The target is a CheW-like domain-containing protein from unclassified candidate division NC10.

Target sequence: MMADPLALEVLCFRLGGILWGIEAEQVDRIARPEETLDDPLLDPARVLGVAPRDSTSGQRLLLRPGAARVVLPVDEILDLVSLSTNDLAALPPLIAGALPDERIWGVGKMGDEVLLLLDVATLCGAKTQAGDMAGREEG

Starting minibinder sequence: SKRRARRIKKLAERLRKERKFFDKNFDKIYEVFSKANFGISREKFQDLFDPVQEIWEKKIEKLEKLAAKMAKQ

Folding the sequences together gives this model.
Amino acid sequence: MMADPLALEVLCFRLGGILWGIEAEQVDRIARPEETLDDPLLDPARVLGVAPRDSTSGQRLLLRPGAARVVLPVDEILDLVSLSTNDLAALPPLIAGALPDERIWGVGKMGDEVLLLLDVATLCGAKTQAGDMAGREEG
Amino acid sequence: SKRRARRIKKLAERLRKERKFFDKNFDKIYEVFSKANFGISREKFQDLFDPVQEIWEKKIEKLEKLAAKMAKQ
């Protein structure tokens, strides 16, 4: 019998009534409520296709998809969880190709809820408003 | 070779696991994709999934046969 030693550490959050997850290693930190940030701000409607809930005082995640840092506003940060291979699956290529959004690489399970796993590098490749991805860091 | 056969067999086992995950959680996965502004009906989501199930099954069978062949000589 084999346990899965490669559990994925995932930061879970709500945005647009949907549960999302990002690998913890790609999250820099959570911004403080009144903190001023100079990093590019992503618009969830443009990058993820979701409308924020009515919470305008939600939280902000600082993400590191590489050398650049970007800000993602979210409705609510929930928890840092460890997902085993029994709790997650990559999207099959046919399903991934049928969706208009390559930003989602997989699905996970947290209790009775399903979450969408984000590819943070793809978020930074999406064309968004002023202050986002002007340059790419070379390898 | 036996090492390559073992890797291919593990790939087939992973695909079976992912297929089972999607089967077990189909309704919840649909709910999340529906909320993610894709505007997809349950019937259309099922229609999207049916060919995926066929492709999974065929790919798993091919990988298992290839692994068995490579393990034999």
């Amino acid at each position: 019998m084999m346990a899965d030693p490669l559990a994925l550490e995932v930061l879970c959050f709500r945005l647009g009534g949907i549960l999302w997850g990002i690998e913890a290693e790609q999250v820099d930190r959570i911004a403080r409520p009144e903190e001023t940030l100079d990093d590019p701000l992503l618009d969830p409607a443009r990058v993820l296709g979701v409308a924020p809930r009515d919470s305008t005082s939600g939280q902000r995640l600082l993400l590191r998809p590489g050398a650049a840092r970007v800000v993602l506003p979210v409705d609510e940060i929930l928890d840092l969880v460890s997902l085993s291979t029994n709790d997650l699956a990559a999207l099959p290529p046919l399903i991934a190709g049928a969706l208009p959004d390559e930003r989602i690489w997989g699905v996970g399970k947290m209790g009775d809820e399903v979450l969408l796993l984000l590819d943070v590098a793809t978020l930074c490749g999406a064309k968004t408003q002023a202050g986002d991805m002007a340059g790419r860091e070379e390898g | 070779s036996k090492r390559r056969a073992r890797r291919i067999k593990k790939l087939a086992e992973r695909l079976r696991k992912e297929r089972k995950f999607f089967d077990k959680n189909f309704d919840k996965i649909y709910e999340v994709f529906s909320k993610a502004n894709f505007g997809i009906s349950r019937e259309k989501f099922q229609d999207l999934f049916d060919p995926v199930q066929e492709i999974w099954e065929k790919k798993i069978e091919k990988l298992e046969k290839l692994a068995a062949k490579m393990a034999k000589q």

All structures and outcomes described here are computed rather than measured, so real binding may differ.

## Variant 1: A36L

Problem: Compare the A36L variant with the starting design: which is predicted to bind the target more tightly?

Solution: The A36L variant. The starting design has no reliable placement on the target, whereas the new L36, in the binder's first helix, rests against target I18, W20, I104 and L116. Leucine probably anchors the helix by reaching a hydrophobic patch that alanine is too short to fill. This variant becomes the running best.

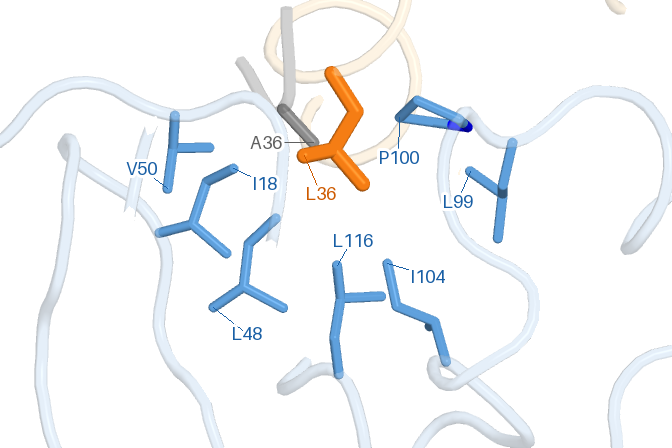
A36L, with the old side chain in gray, the new one in orange, and target residues including I18, I104 and L116 in blue. Each close-up shows one of several predicted models, with close polar atoms joined by dashes; the discussion ignores those that don't recur across predictions.

## Variant 2: F22M and F49Y

Problem: Tag the predicted binding of the F22M/F49Y variant: better, worse or tie.

Solution: Worse, by a wide margin. In the running best, binder F22 sits against target A89, L91, P92 and V107, while F49, in the binder's second helix, meets target I95. The variant cannot be placed reliably. Flexible methionine may cover this nonpolar surface poorly, or tyrosine's hydroxyl may be hard to accommodate.

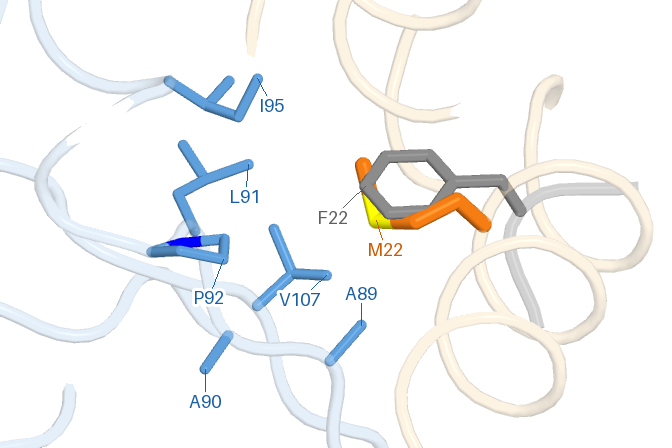
F22M beside target A89, L91, P92 and V107.

## Variant 3: V32I and L48I

Problem: True or false: V32I with L48I strengthens predicted binding.

Solution: False; predicted binding gets much weaker. Binder V32 lies against target V114 and L116, and binder L48 against target L94, but the variant has no dependable binding mode. Both substitutions stay hydrophobic, which suggests that size or branching matters at one or both positions.

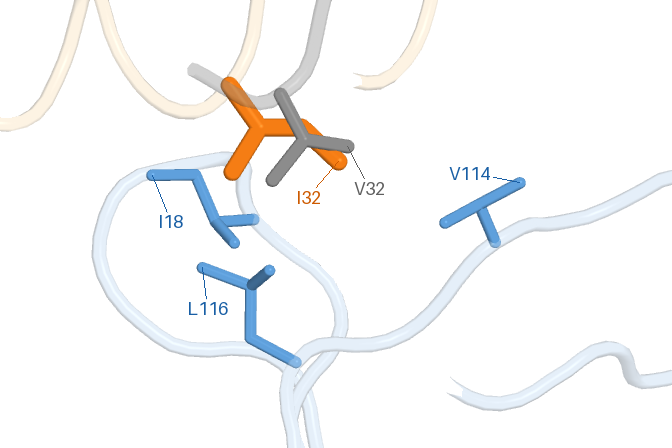
V32I with target I18, V114 and L116.

## Variant 4: N25Q

Problem: Does N25Q hurt predicted binding?

Solution: Yes, severely. N25, in the binder's first helix, hydrogen-bonds to target K109, and with glutamine the binder's placement becomes uncertain. Glutamine keeps the amide but carries it one methylene farther out, so the bond may depend on asparagine's shorter reach.

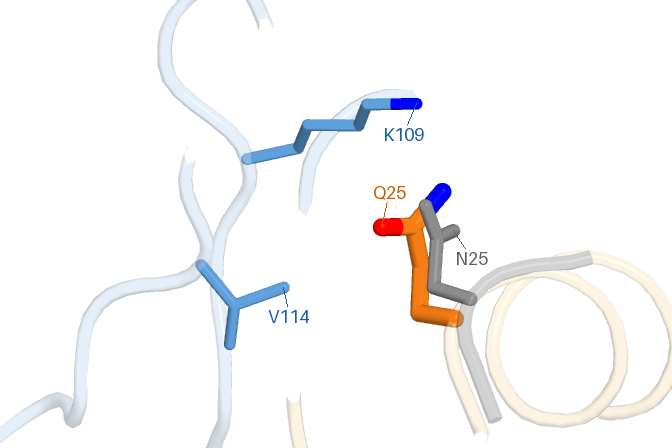
N25Q laid onto the earlier design's pose, near target K109 and V114.

## Variant 5: K17V and F21W

Problem: Compare the K17V/F21W variant with the running best: which is expected to bind more tightly?

Solution: The running best, by far. Its K17 hydrogen-bonds to target N86, and its F21 nestles against target D87, A89, V107, G108 and K109. No convincing complex emerges for the variant. Valine's side chain cannot make that hydrogen bond, and tryptophan may be too bulky for the phenylalanine site; either could contribute.

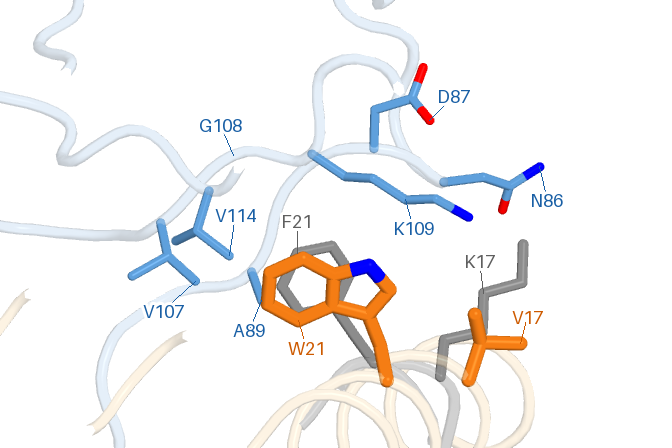
K17V and F21W with target N86, D87, A89, V107, G108 and K109.

## Variant 6: V32T and F33P

Problem: Is the V32T/F33P variant predicted to be better, worse or tied?

Solution: Far worse. Binder V32 covers target V114 and L116, and binder F33 covers target L91, I95 and L99, an arrangement that becomes uncertain in the variant. Threonine brings a hydroxyl to a nonpolar contact, while proline removes the ring and may distort the first helix.

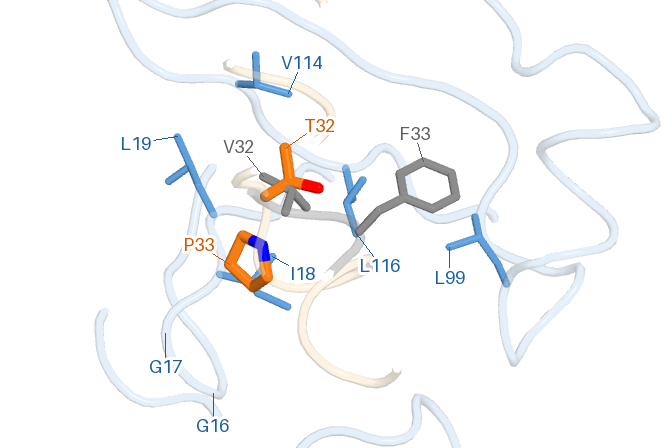
V32T and F33P laid onto the earlier design's pose, near target I18, L99, V114 and L116.

## Variant 7: N25L

Problem: True or false: N25L is expected to strengthen binding.

Solution: False; predicted binding gets weaker. Leucine resembles asparagine in shape but cannot reproduce the hydrogen bond from binder N25 to target K109, and the variant lacks a settled position. Together with N25Q, this suggests that the site needs both polarity and a particular length.

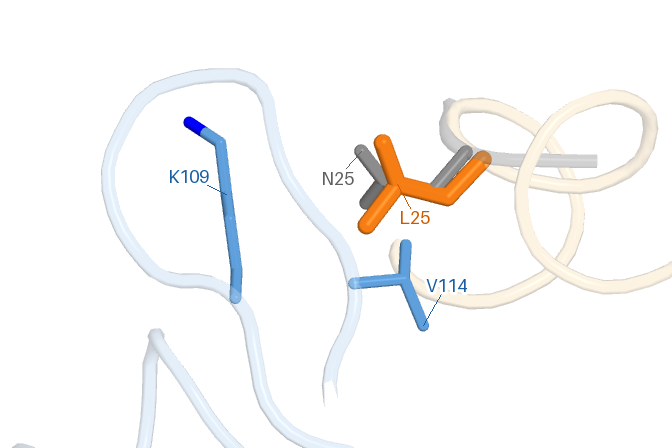
N25L beside target K109 and V114.

## Variant 8: I29F

Problem: Is I29F expected to hurt binding?

Solution: Yes, greatly. I29, in the binder's first helix, leans on target V114, whereas the phenylalanine variant has no trustworthy fit. The larger, rigid ring probably crowds a place where the helix runs close to a target strand.

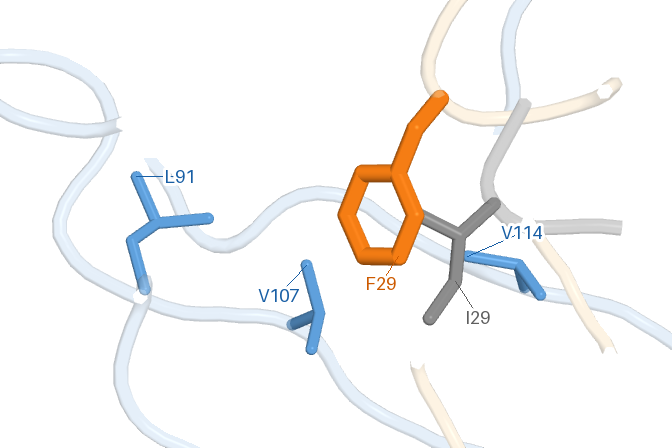
I29F with target L91, V107 and V114.

## Variant 9: I40L and K59E

Problem: Compare the I40L/K59E variant with the running best: which has the tighter predicted binding?

Solution: The I40L/K59E variant. In the binder's loop, I40 makes no lasting target contact, while L40 just grazes target A98. Binder position 59, in the second helix, has no consistent contact as either lysine or glutamate. These contacts do little to explain the gain, and neither substitution can be credited alone. Both join A36L in the running best.

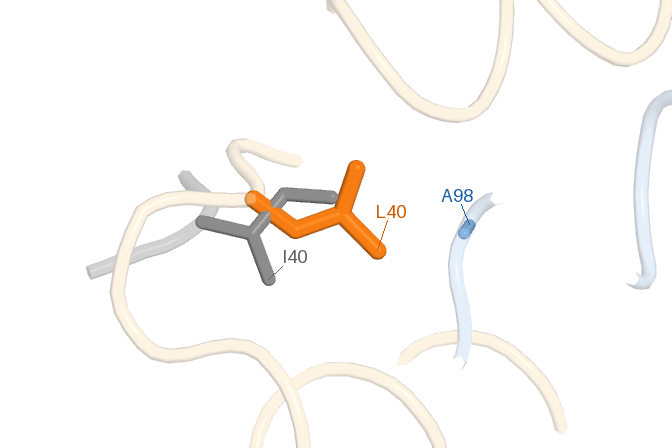
I40L beside target A98.

## Variant 10: K17Q and F33W

Problem: Tag the K17Q/F33W variant's predicted binding: better, worse or tie.

Solution: Much worse. Binder position 17 skims target T85 and N86 both before and after. Binder W33 keeps phenylalanine's contacts with target L91, I95 and L99 but trades A98 for L116. Meanwhile, binder L36 loses target L99, and binder F45 loses target I95. The larger indole may displace its neighbours, although an effect of K17Q cannot be excluded.

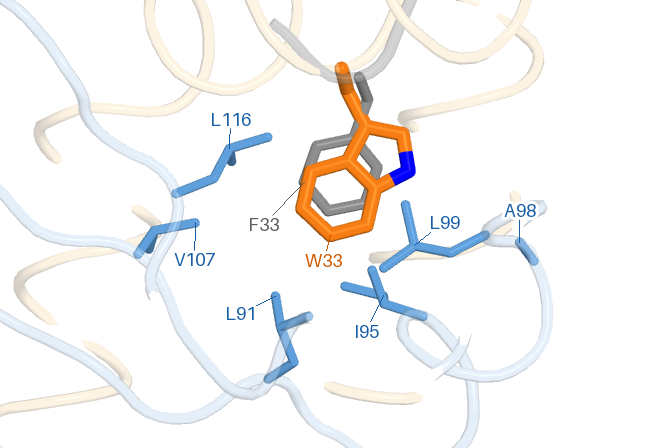
F33W among target L91, I95, A98, L99 and L116.

## Variant 11: K28P and F33E

Problem: True or false: K28P with F33E improves modelled binding.

Solution: False; modelled binding is far weaker. Binder K28 hydrogen-bonds to the backbone of target D112 and lies along V114, while binder F33 meets target L91, I95, A98 and L99. The variant has no clear docking position. Proline removes lysine's reach and may kink the helix, and glutamate would be costly to bury among nonpolar residues.

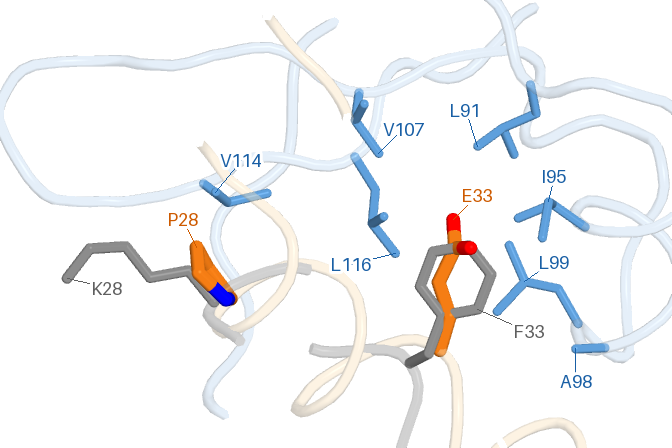
K28P and F33E laid onto the earlier design's pose, near target L91, I95, L99 and V114.

## Variant 12: K17E and E18P

Problem: Do K17E and E18P hurt predicted binding?

Solution: Yes, badly. Binder K17 only brushes target T85 and N86, but binder E18 rests on target A89 and hydrogen-bonds to the backbone of A90. The variant's placement is unreliable. Proline cannot supply that side-chain bond and tends to disrupt helices, though the neighbouring charge reversal may also matter.

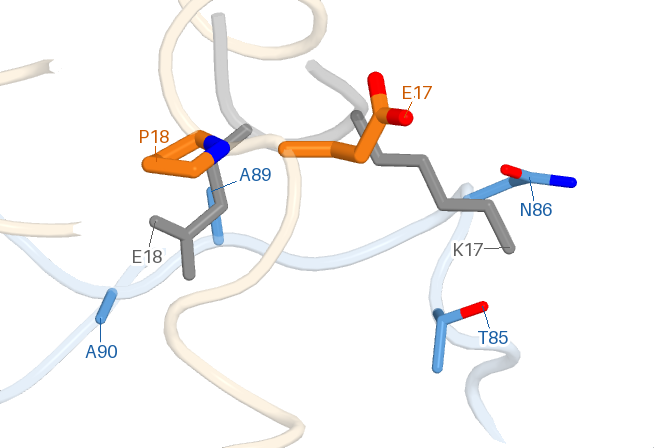
K17E and E18P with target T85, N86, A89 and A90.

## Variant 13: L36V and V52W

Problem: Compare the L36V/V52W variant with the running best: which is predicted to hold the target more tightly?

Solution: The running best, by a large margin. Its L36 now touches target I18, L99 and P100, and its V52 fits against target P92, L94 and I95. The variant finds no dependable fit. Valine may be too short at binder position 36, as alanine seems to be, and tryptophan may overfill the space at 52.

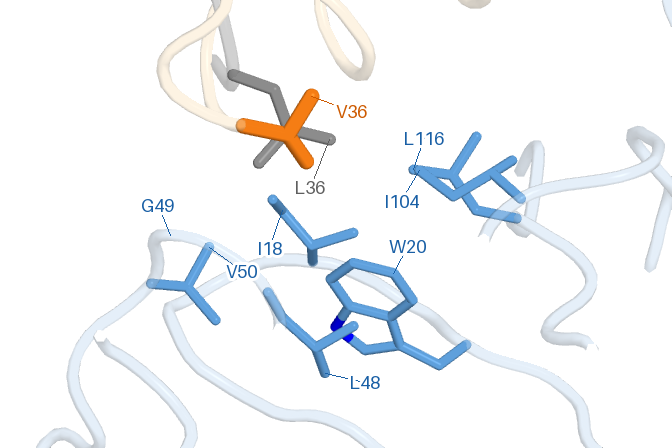
L36V near target I18, W20, I104 and L116.

## Variant 14: F33I and F49L

Problem: Which tag fits the prediction for F33I with F49L: better, worse or tie?

Solution: Tie. Binder I33 keeps target L99 but gives up L91, I95 and A98. Binder L49 meets target I95 as phenylalanine does, while binder V52 loses that contact. The contacts do not explain why these losses cost so little, but smaller hydrophobic residues appear able to stand in for both rings. Neither substitution is carried forward.

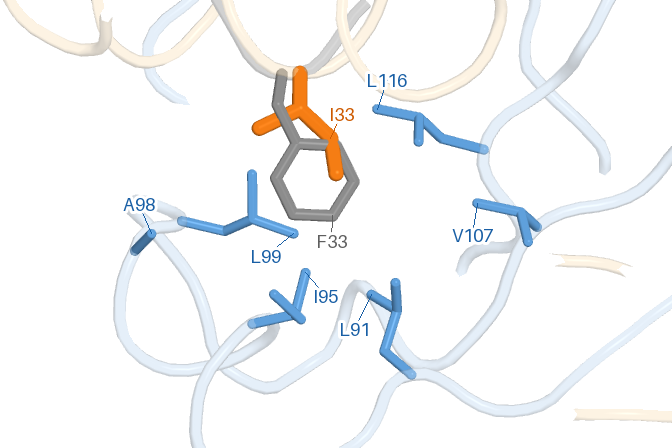
F33I with target L91, I95, A98 and L99.

## Variant 15: F22L and N25V

Problem: True or false: F22L with N25V strengthens predicted binding.

Solution: False; predicted binding falls sharply. Binder F22 spans target A89, L91, P92 and V107, and binder N25 both touches and hydrogen-bonds to target K109. The variant cannot be positioned with confidence. Leucine offers less surface than the ring and valine lacks the amide, so either loss could be responsible.

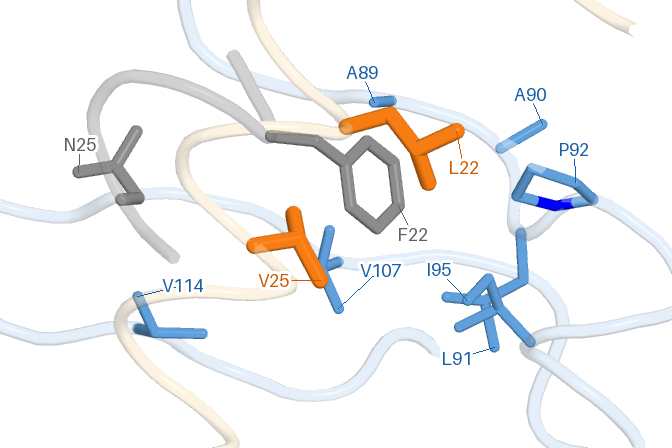
F22L and N25V laid onto the earlier design's pose, near target A89, L91, P92, V107 and V114.

## Variant 16: E18L and W56L

Problem: Are E18L and W56L expected to hurt binding?

Solution: Yes, a great deal. Binder E18 contacts target A89 and bonds to the backbone of A90, while W56, in the binder's second helix, rests on target P92. The variant yields no credible complex. Leucine can replace neither the carboxylate's hydrogen bond nor the broad aromatic surface against proline, and both may matter.

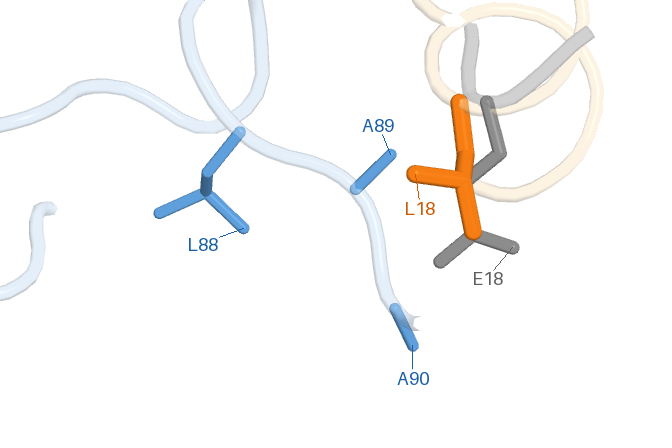
E18L laid onto the earlier design's pose, beside target L88, A89 and A90.

## Variant 17: E18I and V52L

Problem: Compare the E18I/V52L variant with the running best: which is modelled to bind more tightly?

Solution: The running best, by a long way. Its E18 bonds to the backbone of target A90, and its V52 sits among target P92, L94 and I95; how the variant docks is unclear. Isoleucine removes the hydrogen-bond acceptor, and leucine may be too long for the valine site.

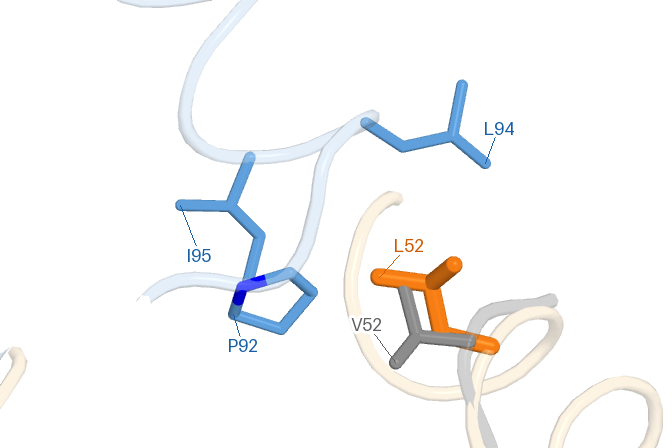
V52L with target P92, L94 and I95.

## Variant 18: K17L and E18D

Problem: Tag the expected binding of the K17L/E18D variant: better, worse or tie.

Solution: Better. Binder L17 makes the same glancing contact with target T85 and N86 as lysine. Binder D18, like glutamate, rests on target A89 and hydrogen-bonds to the backbone of A90. The unchanged contacts leave the gain unexplained. Aspartate might hold the bond with less flexibility, or leucine might steady the helix. Both substitutions enter the running best.

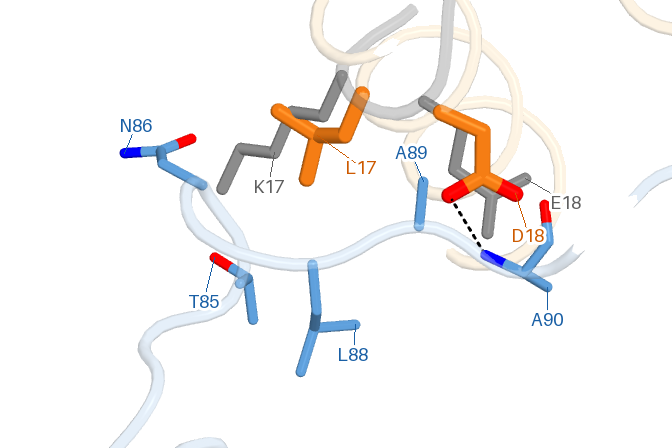
K17L and E18D with target T85, N86, A89 and A90.

## Variant 19: I29L

Problem: True or false: I29L is predicted to strengthen binding.

Solution: False; predicted binding gets weaker, so I29 stays. Binder L29 meets target V107 and V114 just as isoleucine does, and binder N25 even gains contact with target V114, so the contacts alone do not explain the decline. Taken with I29F, it suggests that isoleucine's compact, beta-branched shape suits these strands.

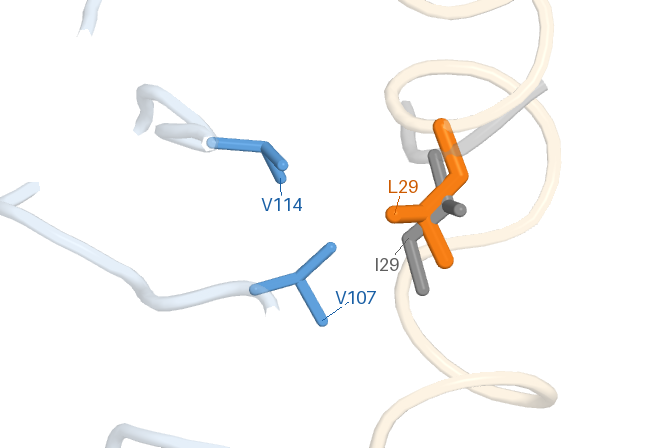
I29L beside target V107 and V114.

## What the target favors

The overall best is variant 18, which carries K17L, E18D, A36L, I40L and K59E. It has a confidently modelled interface and is predicted to bind far better than the starting design.

Final sequence: SKRRARRIKKLAERLRLDRKFFDKNFDKIYEVFSKLNFGLSREKFQDLFDPVQEIWEKEIEKLEKLAAKMAKQ

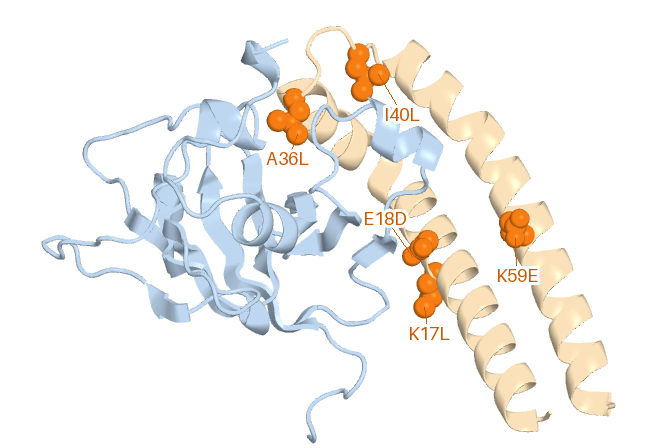
The final complex, with the target in pale blue, the binder in pale orange, and side chains that differ from the start as orange spheres.

The predictions favor a closely fitted hydrophobic face on the binder's first helix. The clearest lesson is leucine at 36, which reaches target I18, W20, L99 and L116. Binder F21 and F22 cover the area around target A89 and V107, while compact binder I29 and V32 meet target V114. Binder F33 lies against target L91, I95, L99 and L116. From the second helix, F45, L48, F49, P51, V52 and W56 cover the target stretch from P92 to A98.

Around this core, the predictions favor polar side chains on the binder: an acid at 18 for the backbone of target A90, asparagine at 25 for target K109, and lysine at 28 for a salt bridge with target D112. Binder R14, K35 and N37 add hydrogen bonds to the target's backbone, though no variant tests them.

The predictions disfavor lengthening binder N25, making it nonpolar, or reshaping binder I29. Paired substitutions, whose separate effects are less certain, also argue against prolines in the first helix, polar groups in the hydrophobic core, nonpolar residues at binder position 18, loss of the ring at 22, and tryptophan at 21, 33 or 52. Smaller hydrophobic residues at binder positions 33 and 49 are tolerated together, but bring no predicted gain.